Designing an antibody against a HicA family toxin

The target is a HicA family toxin from a type II toxin-antitoxin system of Rhizobiaceae: MKREQFLRELRQIAKEQNKVLEIYEGKGKGSHYRAKYDGKISTIKSGELSPNYVRLVKKQLGIE

The starting binder is an antibody Fv, numbered sequentially along each chain: VH: QVQLVQSGAEVKKPGASVKVSCKASGYDFTNYFLHWVRQAPGQGLEWMGYIFPGDGDTNYHQNFKDRVTMTRDTSISTAYMELSRLRSDDTAVYYCARMSDEAVYESDRPPWGQGTTVTVSS VL: DIVMSQSPSSLSASVGDRVTITCKSSQSLSEGNSDDNDLAWYQQKPGKSPKLLIYYATNRASGVPDRFSGSGSGTDFTLTISSLQPEDFATYYCQQTYGGHTFGQGTKLEIK

Folding the sequences together gives this model.
């Protein structure tokens, strides 16, 4: 999925779980975004995200 | 330095179990999948499964699901792979590794352990 | 599993040769029309752990010489060594990391 589609999914999950999701664009080098969810942090690369990469980010954020 | 250091060689009989350890250093052990891969003599690489050390969640390849158990001890940054009911065709080098799908710009090469030789013979 | 078919199984070549190794996946390793493909290439020498050469089909890992390049997209991928060096004689594996972690069967590159 595209990164922007994944961010929409994360915002929906945060809304459903009544938790805070923060997205920091332009933090760090290159095109990486930083996500903070329920006190946990992950870096989300640009472009297309594989199912395996999406699973990693969800694990780092404590979602799955 | 990011490193994965594995336990020493093992010699086992058919029907026994083996438990291989993998100690991580130089990165946040709890925040990345750790994979196990084996290689029989003269053969290719075979993915066995992974563990997420942060919560202990595992995913095993169907070929090993009934015989493999992957665990970790986060207090010593160490992962374990246990393979039970050993057969002679389980003779292989067993690796722990991080994979390229977790590549980030600050980590240029995901580390592999040095390998652990397990020999199963009657 | 996504099946990875690697060819040739082995080849002999001389120092200075241009070498190509191919890998085909049973399904696309990218979403839609993306250039991001979850395909890696590894080099393994006898008695040593595999060493990552290429990730996302085309990106060289740190410290990998310029003579190594990856290309391809979707289902068809190629590793090229532009001018073979003595230290390049090894076995090469492709790996998909799109969904699962399947390796190709390997290509053994031997000195002629």
């Amino acid at each position: 999925m595209k990164r922007e589609q994944f961010l929409r999914e994360l915002r929906q999950i945060a809304k459903e779980q009544n938790k805070v999701l923060e997205i920091y664009e332009g933090k760090g080098k290159g095109s990486h975004y930083r996500a903070k969810y329920d006190g946990k942090i992950s870096t989300i690369k640009s472009g297309e995200l594989s199912p395996n990469y999406v699973r990693l980010v969800k694990k780092q954020l404590g979602i799955e | 330095q990011v490193q994965l250091v594995q336990s020493g060689a093992e010699v086992k009989k058919p029907g026994a179990s083996v438990k291989v350890s993998c100690k991580a250093s130089g990165y946040d052990f709890t925040n990345y999948f750790l994979h196990w891969v084996r290689q029989a003599p003269g053969q290719g690489l075979e993915w066995m499964g992974y563990i997420f050390p942060g919560d202990g969640d595992t995913n095993y390849h169907q070929n090993f699901k009934d015989r493999v158990t992957m665990t970790r001890d986060t207090s010593i940054s160490t992962a374990y792979m246990e393979l039970s009911r050993l057969r002679s065709d389980d003779t292989a080098v067993y690796y722990c590794a991080r994979m390229s799908d977790e590549a980030v710009y600050e980590s240029d090469r995901p580390p592999w352990g040095q390998g652990t030789t397990v020999t199963v013979s009657s | 599993d996504i099946v990875m078919s690697q060819s040739p199984s082995s080849l002999s070549a001389s120092v200075g040769d241009r070498v190509t190794i191919t890998c085909k996946s049973s399904q696309s390793l990218s979403e839609g029309n993306s250039d991001d493909n979850d395909l890696a290439w590894y080099q393994q020498k006898p008695g040593k752990s595999p060493k990552l050469l290429i990730y996302y089909a085309t990106n060289r890992a740190s410290g990998v010489p310029d003579r190594f390049s990856g290309s391809g997209s979707g289902t068809d991928f190629t590793l090229t060594i532009s001018s073979l060096q003595p230290e390049d004689f090894a076995t090469y594996y492709c790996q998909q990391t799109y969904g699962g972690h399947t390796f190709g069967q390997g290509t053994k590159l031997e000195i002629k």

The site on the toxin spans a strand carrying Thr43, a loop with Lys45, Glu48 and Ser50, and a helix presenting Pro51, Asn52, Arg55, Leu56, Lys59 and Gln60. All structures and outcomes here are computed predictions, and real binding may differ.

The starting design is the current lead as we begin with arginine in place of light-chain Glu31, which lies against the toxin's like-charged Glu48. The modelled interface deteriorates. Charge reversal looks attractive on paper, but without a reliable structure the loss goes unexplained.

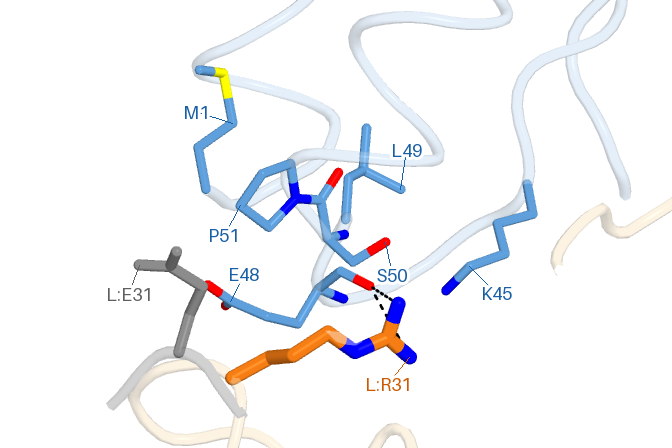
Arginine (orange) in place of light-chain Glu31 (gray), with toxin residues including Met1, Lys45 and Glu48 in blue. The close-ups each come from a single predicted structure, whose polar contacts are dashed; the text goes by what most predictions agree on, which may be fewer bonds.

Next comes tryptophan in place of light-chain Tyr56, which rests against toxin Lys45. This is predicted to diminish binding. The new ring's position is uncertain, but it may fit the lysine less well.

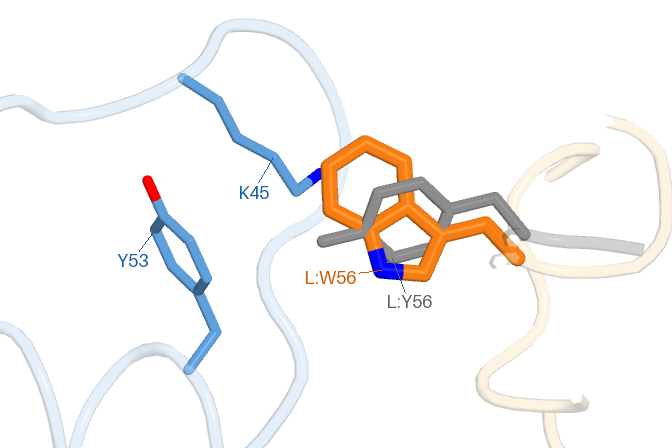
Tryptophan in place of light-chain Tyr56, overlaid on the lead's pose beside toxin Lys45 and Tyr53.

One mutant pairs threonine in place of heavy-chain Asp101 with methionine in place of light-chain Asp36. Asp101 grazes toxin Asn52 and Tyr53, while Asp36 forms a salt bridge with toxin Lys45 and a hydrogen bond to the Glu48 backbone. The modelled interface deteriorates sharply, leaving no dependable arrangement. The lost salt bridge is a plausible cause, though either edit could be responsible.

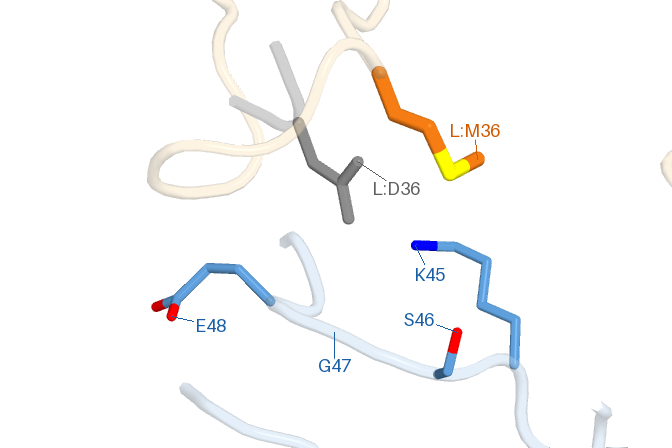
Methionine in place of light-chain Asp36, with the toxin loop from Lys45 to Glu48.

Consider aspartate in place of light-chain Tyr98, whose ring covers toxin Ser50 and Pro51. Predicted binding falls. The new contacts are unresolved, but a short, charged side chain probably cannot replace a broad ring against proline.

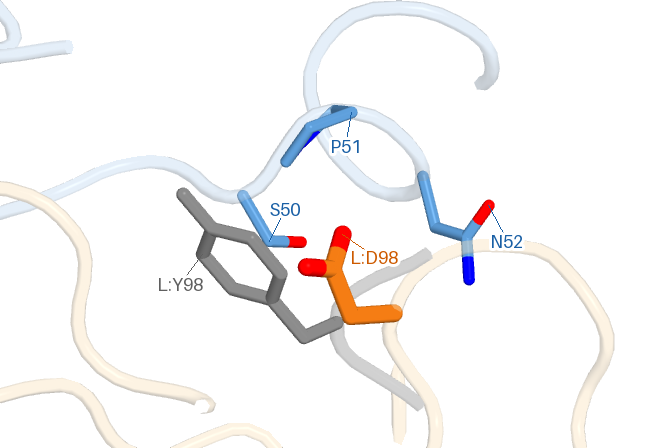
Aspartate in place of light-chain Tyr98, overlaid near toxin Ser50, Pro51 and Asn52.

Returning to the neighbour of toxin Lys45, we take phenylalanine in place of light-chain Tyr56. The modelled interface deteriorates, and its geometry is uncertain. Since tryptophan also loses ground, tyrosine's hydroxyl may matter along with its ring.

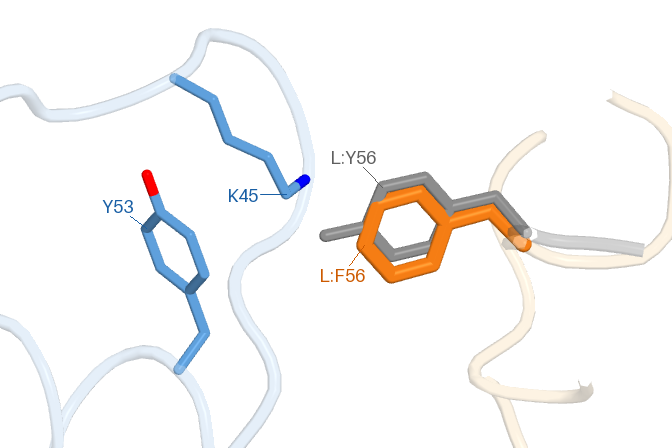
Phenylalanine in place of light-chain Tyr56, overlaid near toxin Lys45 and Tyr53.

Now take tryptophan in place of heavy-chain Asp57, which lies against toxin Lys59 in a salt bridge. The edit is predicted to diminish binding greatly. No trustworthy structure emerges, but bulk is presumably a poor substitute for complementary charge.

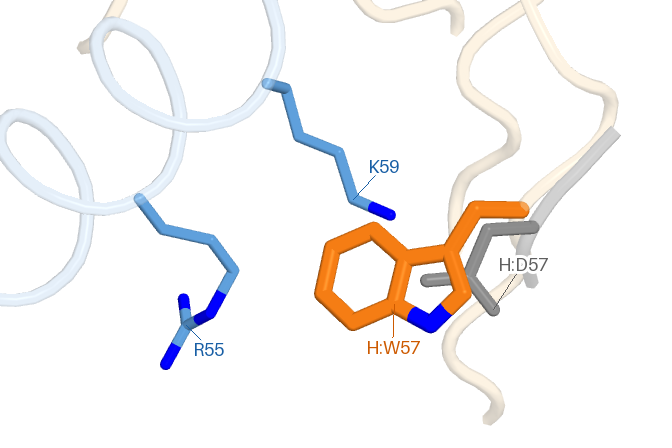
Tryptophan in place of heavy-chain Asp57, overlaid near toxin Arg55 and Lys59.

Another mutant has serine in place of that same heavy-chain Asp57, plus arginine in place of light-chain Ser34, which touches toxin Glu48. The modelled interface deteriorates badly and cannot be placed reliably. Both Asp57 replacements remove the charge facing toxin Lys59, a possible common cause, although the arginine may contribute.

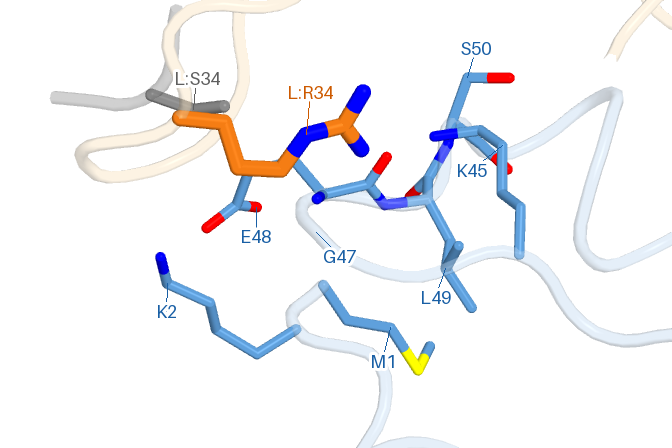
Arginine in place of light-chain Ser34, overlaid near toxin Lys2, Lys45 and Glu48.

The next edit is leucine in place of light-chain Gly100, whose backbone hydrogen-bonds to toxin Asn52. Predicted binding drops steeply. With no clear structure, we can only infer that a side chain crowds or reshapes this loop.

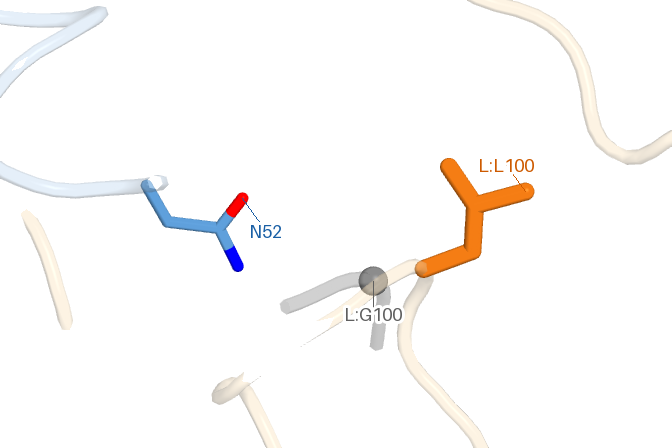
Leucine in place of light-chain Gly100, overlaid near toxin Asn52.

Glutamine in place of heavy-chain Phe33 changes a residue lying across toxin Arg55, Leu56 and Lys59. The modelled interface deteriorates severely. Glutamine's contacts are unknown, but its polar amide probably suits the leucine and the long hydrocarbon stems of the basic residues less well.

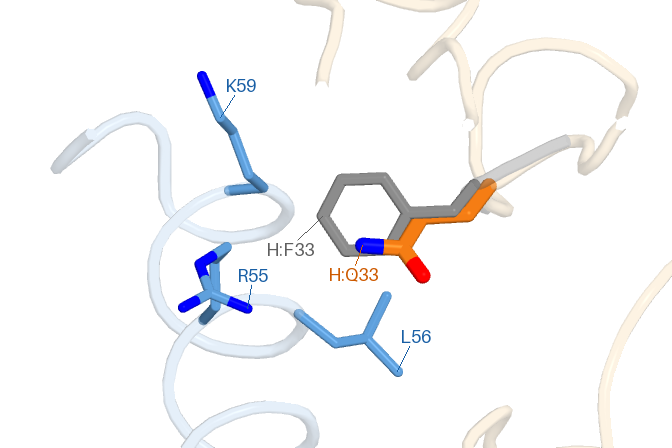
Glutamine in place of heavy-chain Phe33, overlaid near toxin Arg55, Leu56 and Lys59.

What about glutamine in place of light-chain Gly100, the backbone partner of toxin Asn52? This is predicted to diminish binding greatly, with no settled geometry. Polar and nonpolar replacements both fare badly, suggesting that glycine's smallness or flexibility is what counts.

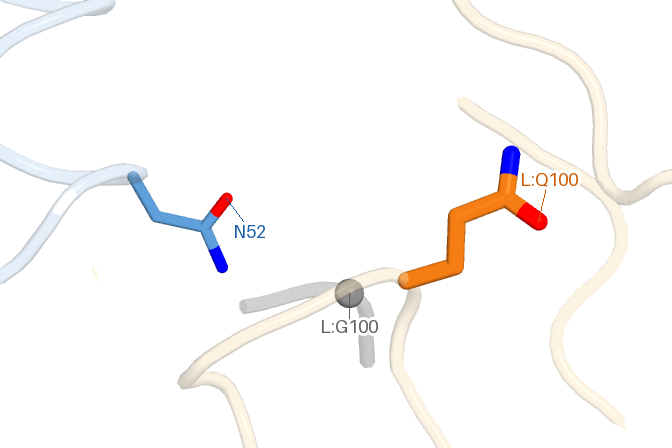
Glutamine in place of light-chain Gly100, overlaid near toxin Asn52.

Next door, we put tyrosine in place of light-chain His101, which only brushes toxin Asn52. The modelled interface improves greatly, and this mutant becomes the current lead. Tyrosine settles against Asn52, probably because its longer side chain fills space that histidine leaves open.

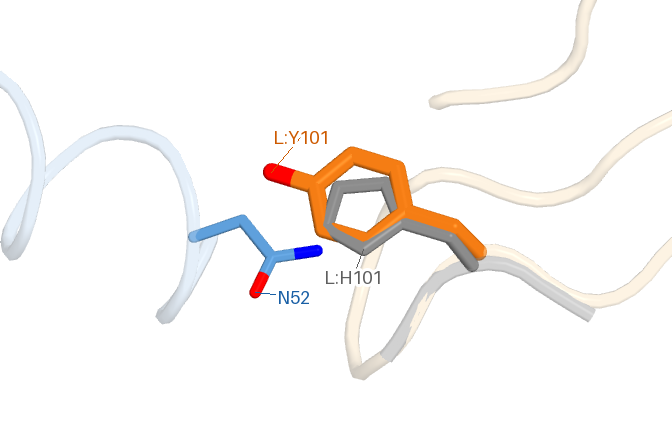
Tyrosine in place of light-chain His101, with toxin Asn52.

On this background comes leucine in place of light-chain Tyr98, the ring over toxin Ser50 and Pro51. Predicted binding falls sharply, and the complex is poorly defined. Taken with the aspartate result, this suggests that tyrosine's shape matters and hydrophobicity alone is insufficient.

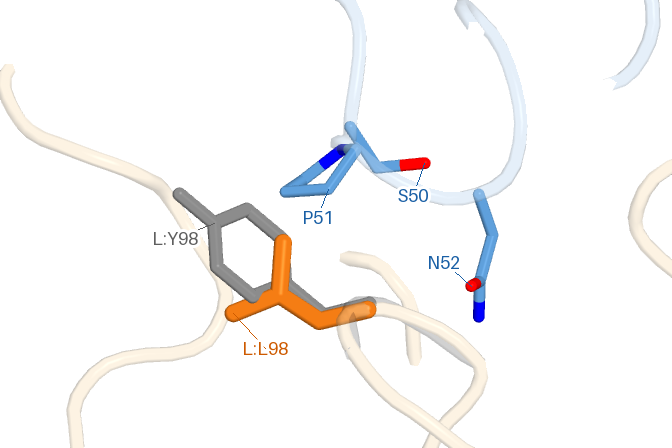
Leucine in place of light-chain Tyr98, overlaid near toxin Ser50, Pro51 and Asn52.

Two heavy-chain edits come together: threonine in place of Asp55, salt-bridged to toxin Lys59, and phenylalanine in place of Tyr105, which has no consistent toxin contact. The modelled interface deteriorates greatly, leaving the new contacts unknown. Losing the charge pair could explain this, but the edits are not tested separately.

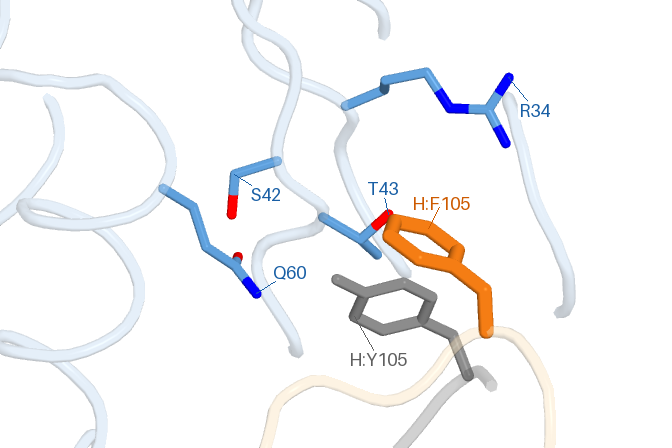
Phenylalanine in place of heavy-chain Tyr105, overlaid near toxin Arg34, Ser42, Thr43 and Gln60.

A light-chain pair follows: lysine in place of Ser34, which touches toxin Glu48, and tyrosine in place of Gly99, which grazes toxin Asn52. Together they are predicted to boost binding, and both join the current lead. Light-chain Lys34 finds no steady partner, while Tyr99 meets toxin Pro51. Nearby, light-chain Asp35 gains a salt bridge to toxin Lys2, and light-chain Tyr98 gains a backbone hydrogen bond to toxin Asn52. The loops may sit better overall, but neither edit can take sole credit.

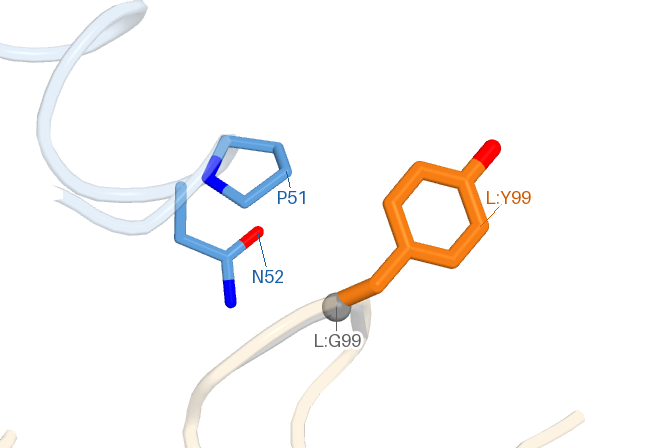
Tyrosine in place of light-chain Gly99, with toxin Pro51 and Asn52.

Now combine isoleucine in place of heavy-chain Glu102 with glycine in place of light-chain Asp35. Glu102 leans on toxin Leu56, and Asp35 pairs with toxin Lys2 while lying against the like-charged Glu48. The modelled interface deteriorates sharply. Neither new residue holds a contact, and heavy-chain Asn31 loses its packing against toxin Gln60. These losses apparently outweigh a hydrogen bond gained between light-chain Asp38 and toxin Ser50.

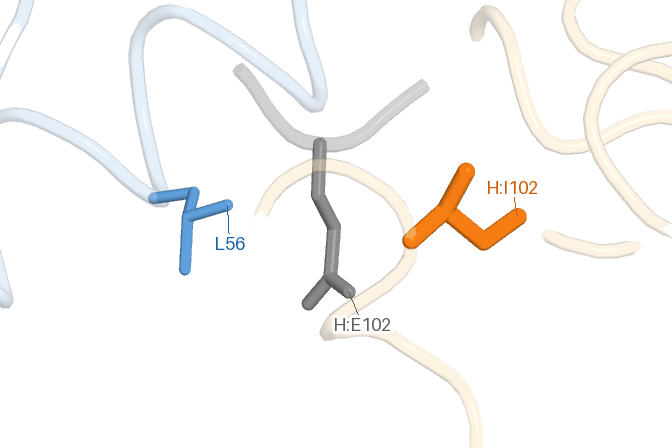
Isoleucine in place of heavy-chain Glu102, with toxin Leu56.

Aspartate in place of heavy-chain Tyr50 alters a hydrogen-bond partner of toxin Arg55. Predicted binding is essentially unchanged, so the current lead stays. The new aspartate forms a salt bridge with Arg55, but heavy-chain Asp57 loses its own bridge to that arginine, as does light-chain Asp35 to toxin Lys2. The gain and losses may simply cancel.

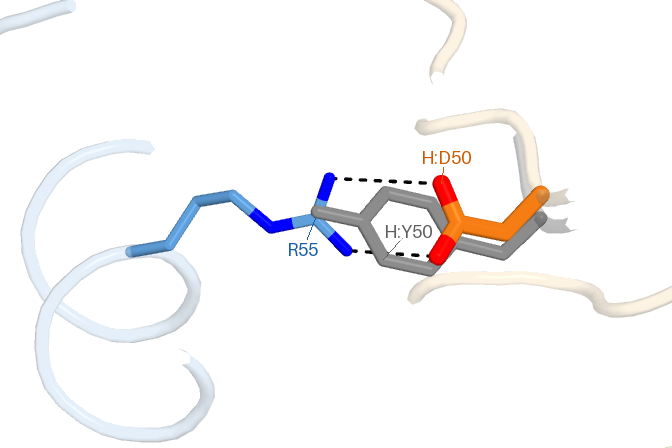
Aspartate in place of heavy-chain Tyr50, with toxin Arg55.

Take alanine in place of light-chain Asp38, which in the current lead scarcely reaches toxin Ser50. The modelled interface improves, and the edit is kept. Alanine also only skims Ser50, and the bridge from light-chain Asp35 to toxin Lys2 disappears, so the contacts do not explain the gain. Removing a poorly paired charge is one possibility.

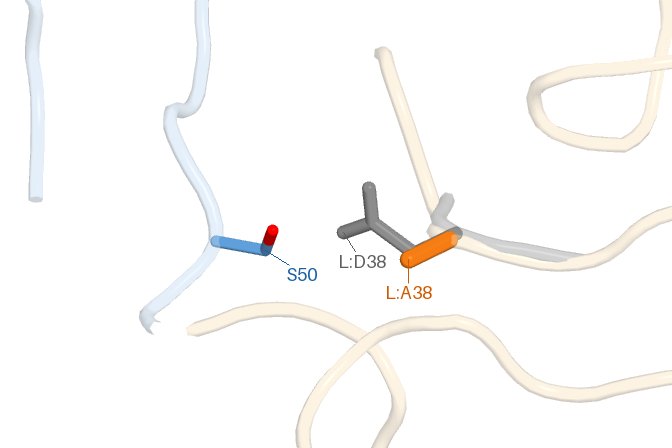
Alanine in place of light-chain Asp38, with toxin Ser50.

Another light-chain mutant has leucine in place of Tyr98 and asparagine in place of Tyr99. Tyr98 covers toxin Ser50 and Pro51 and hydrogen-bonds to Asn52 through its backbone, while Tyr99 now only brushes Pro51 and Asn52. The pair is predicted to diminish binding greatly. Neither replacement keeps a steady contact. Heavy-chain Tyr50 and Asp57 lose their packing and salt bridge, respectively, with toxin Arg55, and light-chain Glu31 loses a hydrogen bond to the toxin's Met1 backbone. Such scattered losses suggest that this loop helps position the whole antibody.

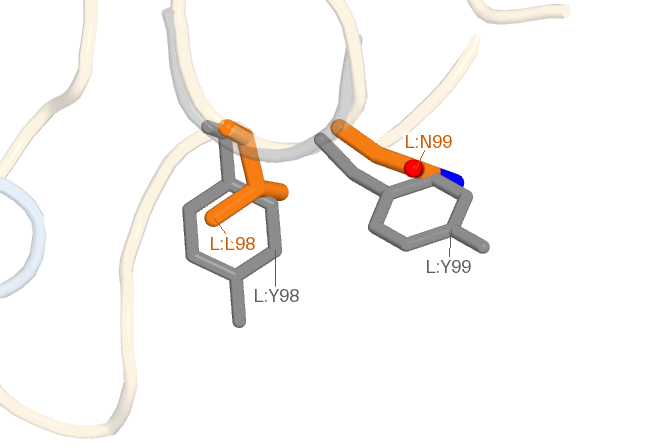
Leucine and asparagine in place of light-chain Tyr98 and Tyr99, with the old binder overlaid on the new pose and no toxin residue close enough to draw.

The best design carries four light-chain edits, giving Lys34, Ala38, Tyr99 and Tyr101. Its interface is confidently modelled and ranks far above that of the start.

Its sequence is: VH: QVQLVQSGAEVKKPGASVKVSCKASGYDFTNYFLHWVRQAPGQGLEWMGYIFPGDGDTNYHQNFKDRVTMTRDTSISTAYMELSRLRSDDTAVYYCARMSDEAVYESDRPPWGQGTTVTVSS VL: DIVMSQSPSSLSASVGDRVTITCKSSQSLSEGNKDDNALAWYQQKPGKSPKLLIYYATNRASGVPDRFSGSGSGTDFTLTISSLQPEDFATYYCQQTYYGYTFGQGTKLEIK

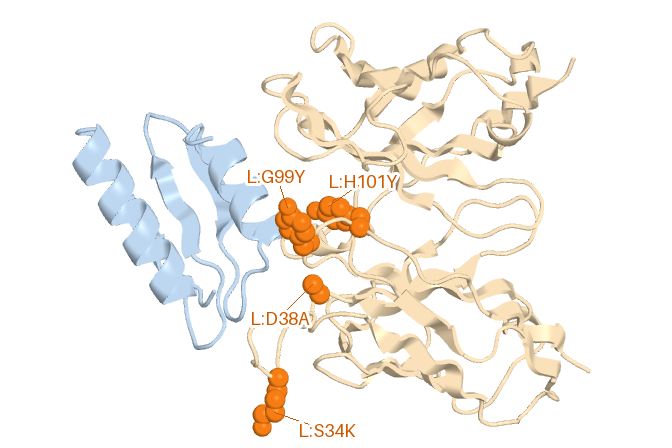
The whole final complex, with the toxin pale blue, the antibody pale orange and side chains that differ from the start as orange spheres.

What does this target want? Around toxin Pro51 and Asn52, the predictions favor tyrosines at light-chain positions 98 and 101, with glycine at 100 and backbone hydrogen bonds to the asparagine. Along the basic face of the helix, they favor the aromatic ring of heavy-chain Phe33 and the acid of Asp57, probably also Asp55, facing toxin Lys59. Toxin Lys45 is best served by light-chain Tyr56 and probably Asp36. Elsewhere in the light chain, alanine is preferred to aspartate at 38, and Lys34 and Tyr99 are supported only as a pair.

The predictions argue against adding a side chain at light-chain Gly100, trading the packed rings for nonaromatic residues, or removing acids that face the toxin's lysines. They also caution against reversing a charge merely because a like charge is near, since light-chain Glu31 fares better than arginine beside toxin Glu48.